The binder covers a largely hydrophobic stretch of β-strands, together with the loops that border it, on the epsilon subunit of ATP synthase F1 from Chloroflexota. It is a 68-residue minibinder that meets this surface with two helices and a short strand near its C-terminus. Every structure described here, and every gain, loss or lack of effect, is a computational estimate and not a measurement.

Target sequence: MGNSINVNIVSPSGEIFSGEADSVLVPGSLGQMTILPKHAAILSSLNKGTITVNTSDGKNTNFVIDSGFIENINDSLTIIIENLSEEQ

Starting binder: SDDDEIVASLIAQARGLFAIIRSGYKNDRSIEKRSEAFEDNKDGFKYALKKIVELIPPDSDIYFHFQD

Folding the sequences together gives this model.
């Protein structure tokens, strides 16, 4: 029985993640929070920190961000970030 | 109650601003235009969330993780 959320993470550089996840950790404005399947609707801003996407294959994908916003409704999680915190 | 209608309107407003930012990111290939969509709408989105948090009764069905 599948237990996943649909995740889409976009940045000004382009779409950085699209897929299903078992959980997503985000640096919410009031503290880190974990988005799981069947989570209640969420609208939130994000602080500087790390987004961690955990997929069913056991992989963890991390994105270090400066700020952003999330919307999670009916297992559809969309994350809009201002900038990835990375250097060339 | 009348507060519930106000909160629902503010939620719709916040979701609309979020959708505008997301649509800009999805449809625009220019980094400058995507950054502009975010900058043009981020303050409105934050304002709507702040107003929602100020009006939400403790037993709201919608969970908001917001403070600024």
């Amino acid at each position: 029985m599948g237990n996943s959320i649909n995740v889409n993470i976009v940045s000004p550089s382009g779409e950085i993640f699209s897929g299903e996840a078992d959980s997503v950790l985000v640096p919410g404005s009031l503290g880190q929070m974990t988005i799981l399947p069947k989570h209640a609707a969420i609208l939130s801003s994000l602080n500087k920190g790390t987004i961690t996407v955990n997929t069913s294959d056991g992989k963890n994908t991390n994105f270090v961000i400066d700020s952003g916003f999330i919307e999670n409704i009916n297992d559809s999680l969309t994350i809009i970030i201002e900038n990835l915190s990375e250097e060339q | 109650s009348d507060d519930d209608e106000i909160v629902a309107s503010l939620i719709a407003q916040a979701r609309g601003l979020f959708a505008i930012i997301r649509s800009g990111y999805k449809n625009d290939r220019s980094i400058e235009k995507r950054s502009e969509a975010f900058e043009d709408n981020k303050d409105g989105f934050k304002y709507a969330l702040k107003k929602i948090v100020e009006l939400i009764p403790p037993d709201s069905d919608i969970y908001f993780h917001f403070q600024d």

At the start, the binder's first helix lays Phe18 across the target's strands, forms a salt bridge from Arg15 to target Glu71, and reaches the target's Pro12 loop with Tyr25. The second helix gathers Phe38, Lys42, Phe45 and Lys46 around target Phe69, while the binder's strand runs past target Ala41 and Leu43. Each round makes one or more replacements in the working design, meaning the best variant so far.

Round 1 tries F18Y/E39N. Binder Phe18 rests against target Phe69, Ile70, Glu71, Thr78 and Ile80, while binder Glu39, in the second helix, sits near the like charge of target Glu82. Predicted binding is weaker, and the pair is dropped. The variant has no reliable bound model. Burying a hydroxyl at position 18 may cost more than relieving the repulsion gains, but the two effects cannot be separated.

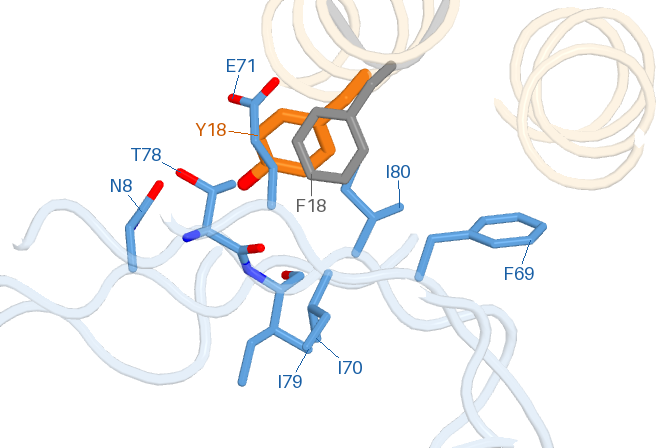
F18Y laid onto the earlier pose near target Phe69, Glu71 and Ile80, with the old side chain gray, the new one orange and target residues blue. Throughout, dashed lines are the polar contacts of just the one model drawn; the text follows the consensus of the predictions, so the two can differ.

In round 2, I31Q changes a second-helix isoleucine that touches target Pro12. The replacement is predicted to be neutral and is not kept. Gln31 meets target Ser13 instead, and binder Tyr25 loses its contact with target Ile80 and its hydrogen bond to the Ile81 backbone. This edge of the interface seems to accept a polar side chain.

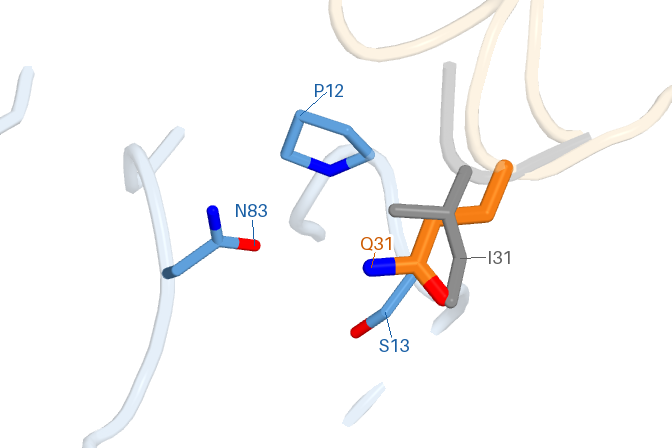
I31Q beside target Pro12, Ser13 and Asn83.

Round 3 makes R34M in the second helix, where the arginine lies against target Pro12 and hydrogen-bonds to its backbone. The variant scores below the working design, so Arg34 stays. Its placement on the target is uncertain. Methionine keeps a long, flexible chain but cannot donate a side-chain hydrogen bond, which is a likely reason for the decline.

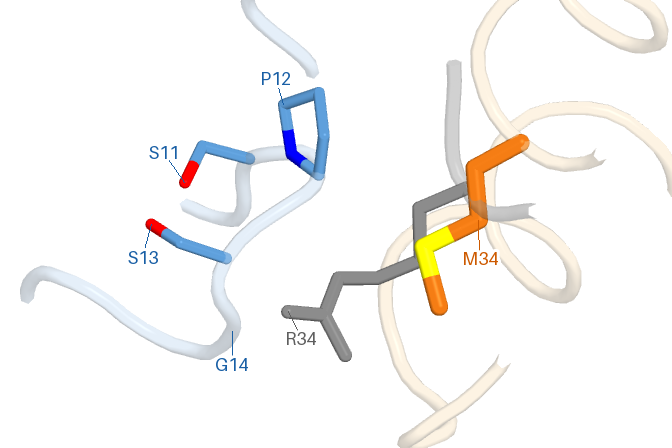
R34M at the target segment from Ser11 to Gly14.

F38H, in round 4, alters the second-helix ring that sits among target Phe69, Ile80 and Glu82. It is predicted to be deleterious and is set aside. No dependable pose emerges. Histidine is aromatic too, but it is smaller and more polar, and probably covers this hydrophobic patch less well.

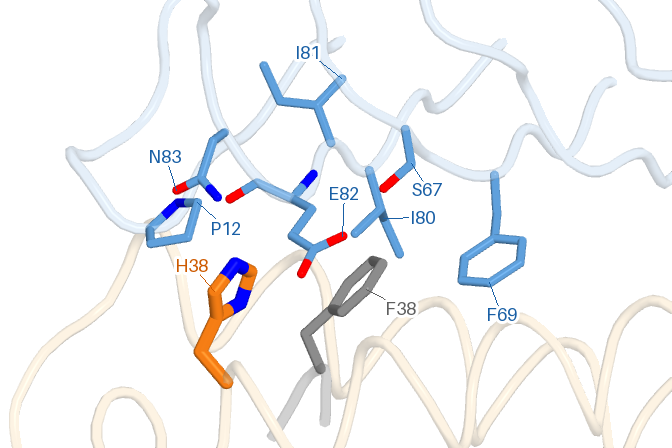
F38H overlaid on the earlier pose, with target Phe69, Ile80 and Glu82.

Round 5 tests I11W/S35M. Binder Ile11, in the first helix, only grazes target Leu43, and binder Ser35, in the second, is just within reach of target Pro12. The pair comes out behind in the prediction and is discarded. The new contacts cannot be read with confidence. Both replacements add bulk, so crowding is plausible at either site.

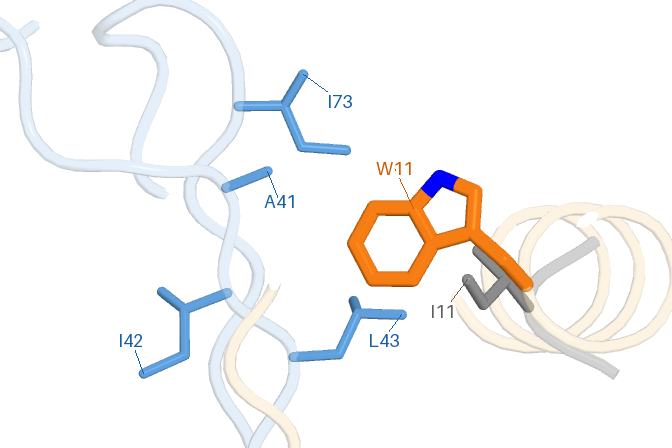
I11W near target Ala41, Ile42, Leu43 and Ile73.

Round 6 returns to binder Phe38, the neighbor of target Phe69, Ile80 and Glu82, with F38S. Predicted binding is weaker, and the phenylalanine remains. The model offers no settled complex. A small polar serine presumably leaves bare most of the surface that the ring covers.

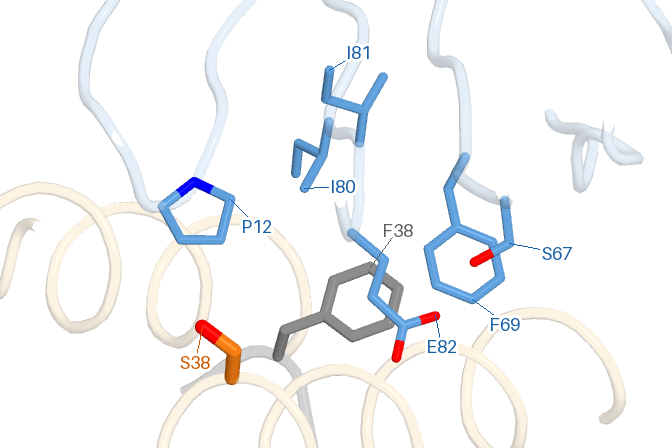
F38S placed on the earlier pose, facing target Phe69, Ile80 and Glu82.

Round 7 moves to the binder's strand with H65F. The histidine touches target Leu30 and Met33 and has backbone hydrogen bonds with target Ser29 and Ser44. The variant scores about level with the working design, which is retained. Phe65 makes no consistent contact with the target, and the contacts do not explain why that loss costs so little.

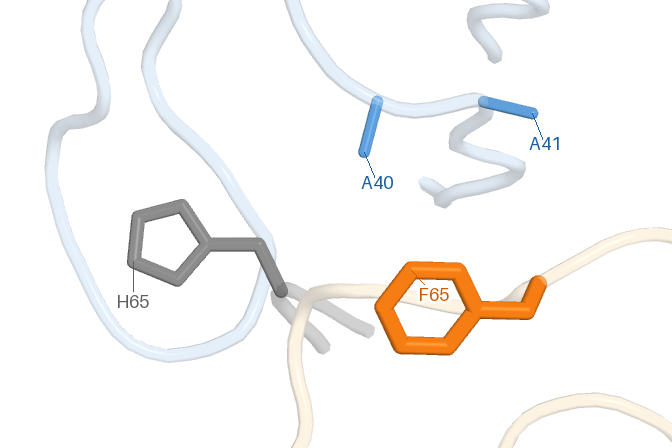
H65F near target Ala40 and Ala41, with the old binder laid onto the new pose.

In round 8, F45I replaces a second-helix ring that leans on target Phe69. Predicted binding is stronger, and this variant becomes the working design. Ile45 still touches Phe69, but contacts shift elsewhere: binder Phe18 gains target Leu43, binder Phe38 gains Ile81, and binder Phe66 gains Ala41. Meanwhile, binder Arg15 leaves target Leu43 and Ile73, and binder Tyr63 loses its backbone hydrogen bond with Ala41. The smaller hydrophobic side chain may let the helices settle more favorably.

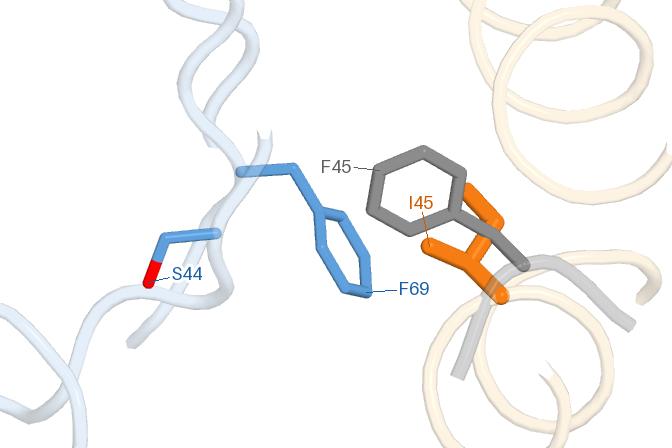
F45I with target Ser44 and Phe69.

Round 9 combines Y25F/Y63Q. Binder Tyr25 lies along target Val10, Ser11 and Pro12 and hydrogen-bonds to the Ile81 backbone, while Tyr63, on the binder's strand, touches target Ala40. Together they are predicted to be neutral, and the pair is not adopted. Phe25 keeps the packing without the hydrogen bond, Gln63 meets target Ile42, and binder Leu49 loses target Leu43. Both replacements could be harmless, or their effects could cancel.

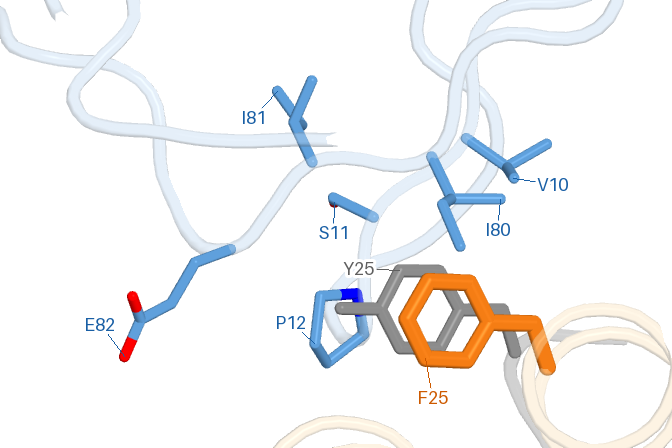
Y25F among target Val10, Ser11, Pro12 and Ile81.

Y25G, in round 10, removes the side chain that spans target Val10 to Pro12 and bonds to the Ile81 backbone. The variant scores far below the working design and is dropped. It cannot be placed reliably on the target. Glycine gives up both ring and hydroxyl, and its flexibility may also loosen the end of the first helix.

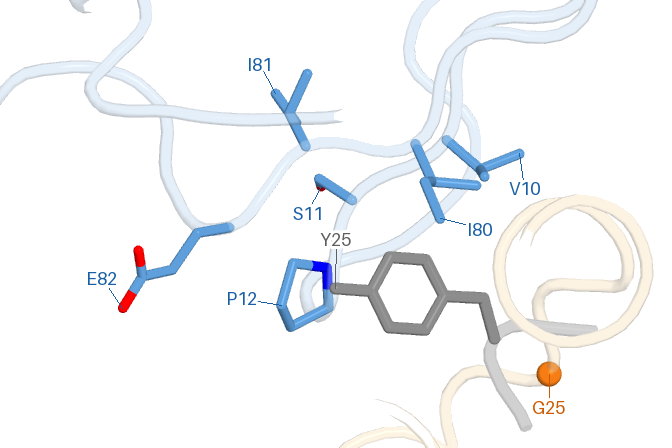
Y25G overlaid on the earlier pose, beside target Val10, Pro12 and Ile81.

Round 11 introduces F38R, at a ring that now contacts target Gly68, Phe69, Ile81 and Glu82. Predicted binding is much weaker, so Phe38 stays. There is no trustworthy pose to inspect. Arginine could in principle pair with Glu82, but this result, like those for histidine and serine, suggests that nonpolar packing matters more here.

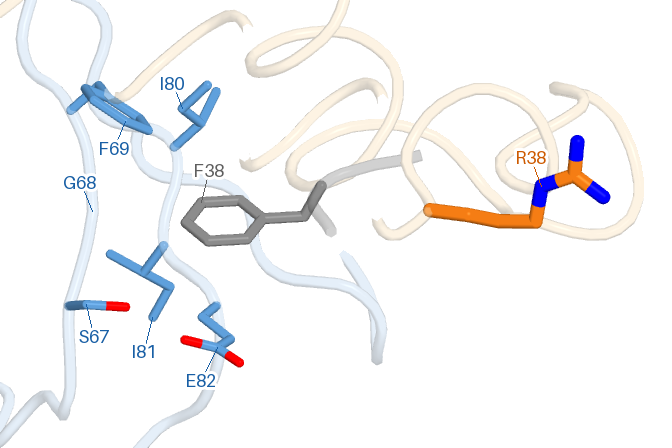
F38R on the earlier pose, with target Gly68, Phe69, Ile81 and Glu82.

Round 12 tests Y63Q alone, replacing the strand tyrosine that touches target Ala40. It comes out ahead in the prediction and joins F45I in the working design. Gln63 only brushes target Ala40 and Ala41, so new contacts do not account for the gain. The comparison with round 9 suggests that Y25F offsets this benefit, perhaps through loss of the hydroxyl's hydrogen bond.

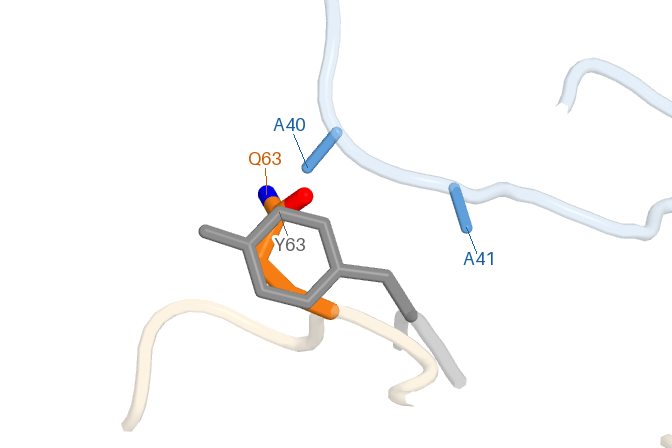
Y63Q next to target Ala40 and Ala41.

Round 13 makes F18M/F64V. Binder Phe18 spreads over target Leu43, Phe69, Ile70, Glu71, Thr78 and Ile80, and Phe64, on the binder's strand, covers target Ile42 and Leu43. Predicted binding is much stronger, and both replacements are carried forward.

Met18 keeps only Ile80, and Val64 scarcely reaches Leu43. Elsewhere, binder Arg15 gains packing against target Glu71 and Ile73, and binder Tyr25 against Ile80. Binder Arg22 loses a hydrogen bond to target Thr78, and binder Ile31 and Leu49 part from target Pro12 and Ser44, respectively. Removing bulky, rigid rings may let the rest of the binder seat better, although neither replacement can be credited alone.

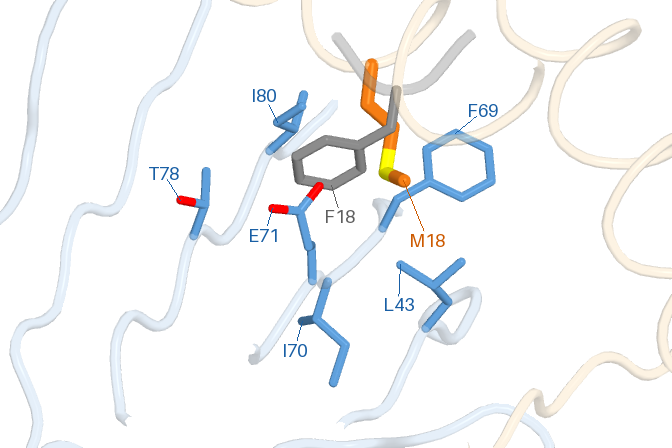
F18M facing target Leu43, Phe69, Ile70, Glu71, Thr78 and Ile80.

In round 14, R34K/F38L changes two second-helix residues. Arg34 touches target Pro12 and bonds to its backbone, and Phe38 contacts target Gly68, Phe69 and Ile80 through Glu82. The pair is predicted to be strongly deleterious and is not kept. The bound arrangement is uncertain. Preserving charge and hydrophobicity appears insufficient: lysine's shorter reach, leucine's lack of a flat ring, or both may be responsible.

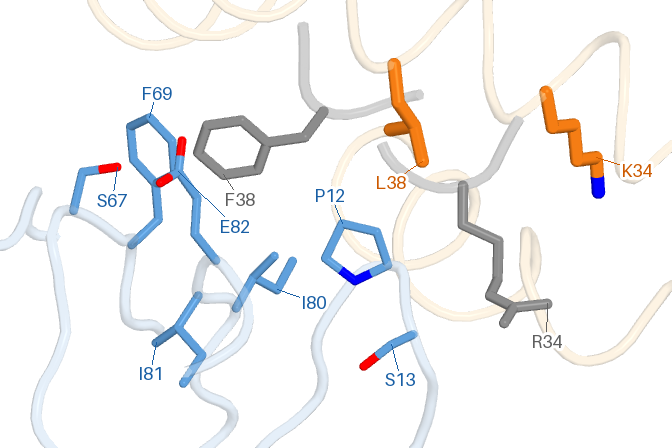
R34K/F38L with target Pro12, Phe69, Ile80 and Glu82.

Round 15 tries Y25K. The tyrosine now packs against target Val10, Ser11, Pro12 and Ile80 and retains its bond to the Ile81 backbone. The variant scores below the working design and is set aside. Lys25 makes only glancing contact with target Gly14 and Glu15. Binder Met18 gains target Ile70 and Glu71, and binder Arg22 trades target Ile80 for a hydrogen bond to Thr78, but these shifts apparently cannot make up for the vacated tyrosine site.

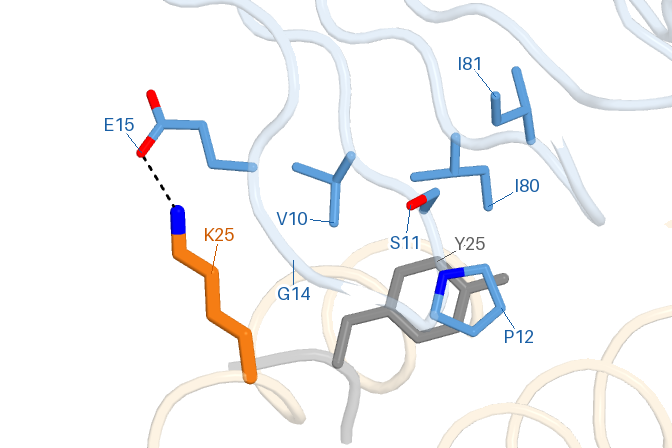
Y25K near target Val10, Pro12, Gly14, Glu15 and Ile81.

R22L, in round 16, replaces a first-helix arginine lying against target Thr78 and Ile80. Predicted binding is essentially unchanged, and Arg22 stays. Leu22 touches the same residues, while binder Ile31 regains target Pro12 and binder Ile21 loses Ile80. The arginine probably contributes through its aliphatic stem, which leucine can imitate.

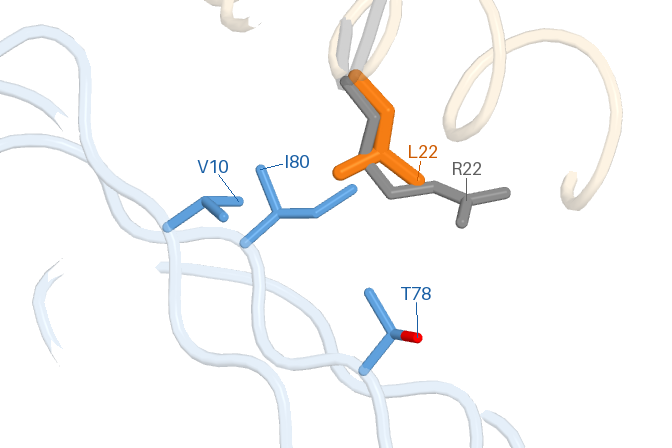
R22L beside target Val10, Thr78 and Ile80.

Round 17 makes F38K, where the ring meets target Gly68, Phe69, Ile80, Ile81 and Glu82. It comes out far behind in the prediction and is discarded. No well-defined complex results. As with arginine, the chance of a salt bridge to Glu82 seems a poor exchange for a broad nonpolar face.

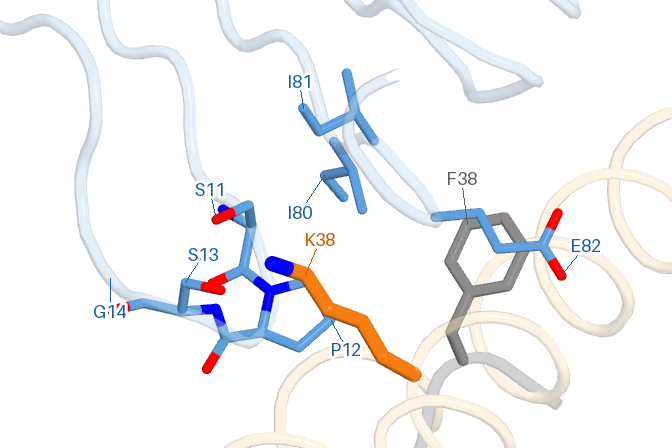
F38K laid onto the earlier pose, near target Pro12, Ile80, Ile81 and Glu82.

In round 18, I11V shortens a first-helix side chain that now rests on target Leu43. The replacement is predicted to be neutral, leaving the working design as it is. Val11 only skims Leu43, which suggests that this contact contributes little.

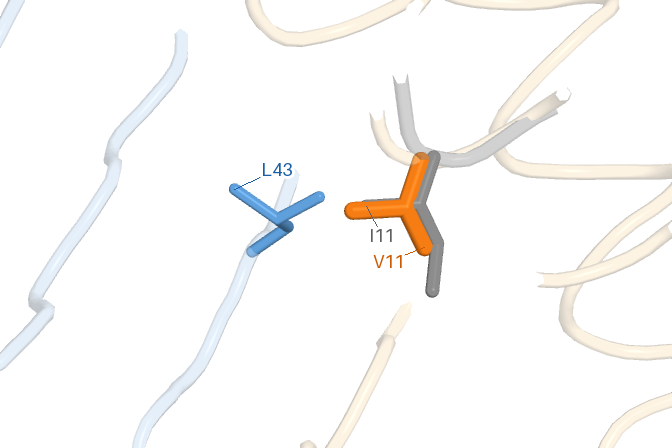
I11V next to target Leu43.

Round 19 tests Q67N in the binder's C-terminal loop, where glutamine touches target Ser29 and Leu30. The variant comes out about even in the prediction and is not adopted. The shorter Asn67 keeps Ser29 and loses Leu30, a peripheral contact that appears dispensable.

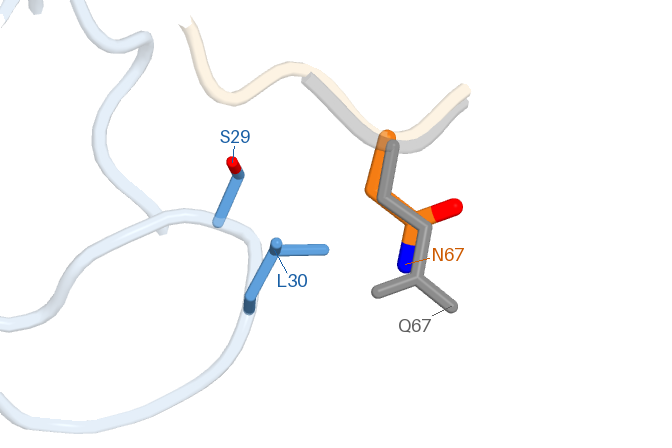
Q67N with target Ser29 and Leu30.

The best design overall is the round 13 variant, carrying F18M/F45I/Y63Q/F64V. Its predicted binding is much stronger than that of the start, and its interface is modelled with confidence.

Final binder: SDDDEIVASLIAQARGLMAIIRSGYKNDRSIEKRSEAFEDNKDGIKYALKKIVELIPPDSDIQVHFQD

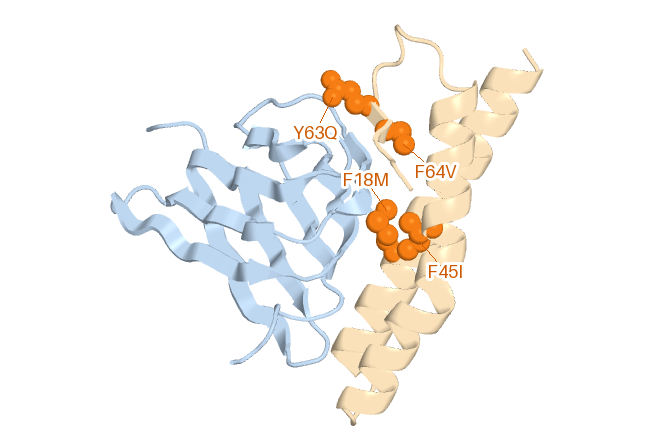
The whole final complex, with the target pale blue, the binder pale orange and the side chains that differ from the start as orange spheres.

The predictions favor a binder anchored by Phe38 and Tyr25. Position 38 does best with a nonpolar aromatic ring against target Gly68, Phe69 and Ile80 through Glu82. Position 25 calls for a ring along target Val10 to Pro12, probably with a hydroxyl for the Ile81 backbone. Arginine is favored at binder position 34, where it hydrogen-bonds to the backbone of target Pro12. In the final model, binder Arg15 and Lys42 also form salt bridges with target Glu71 and Glu82, and binder Gln63 and His65 pair backbone to backbone with target Ala41, Leu43 and Ser45, although no round isolates the value of these interactions.

Around the anchors, the predictions favor moderate size over additional rings: isoleucine at binder position 45 against target Phe69, glutamine at 63, and methionine at 18 together with valine at 64. Binder positions 11, 22, 31, 65 and 67 each tolerate the single replacement tried alone there. The changes to avoid are polar or charged side chains at 38, even with target Glu82 close by, loss of the ring at 25, loss of the hydrogen-bond donor at 34, and added bulk at 11 and 35 together.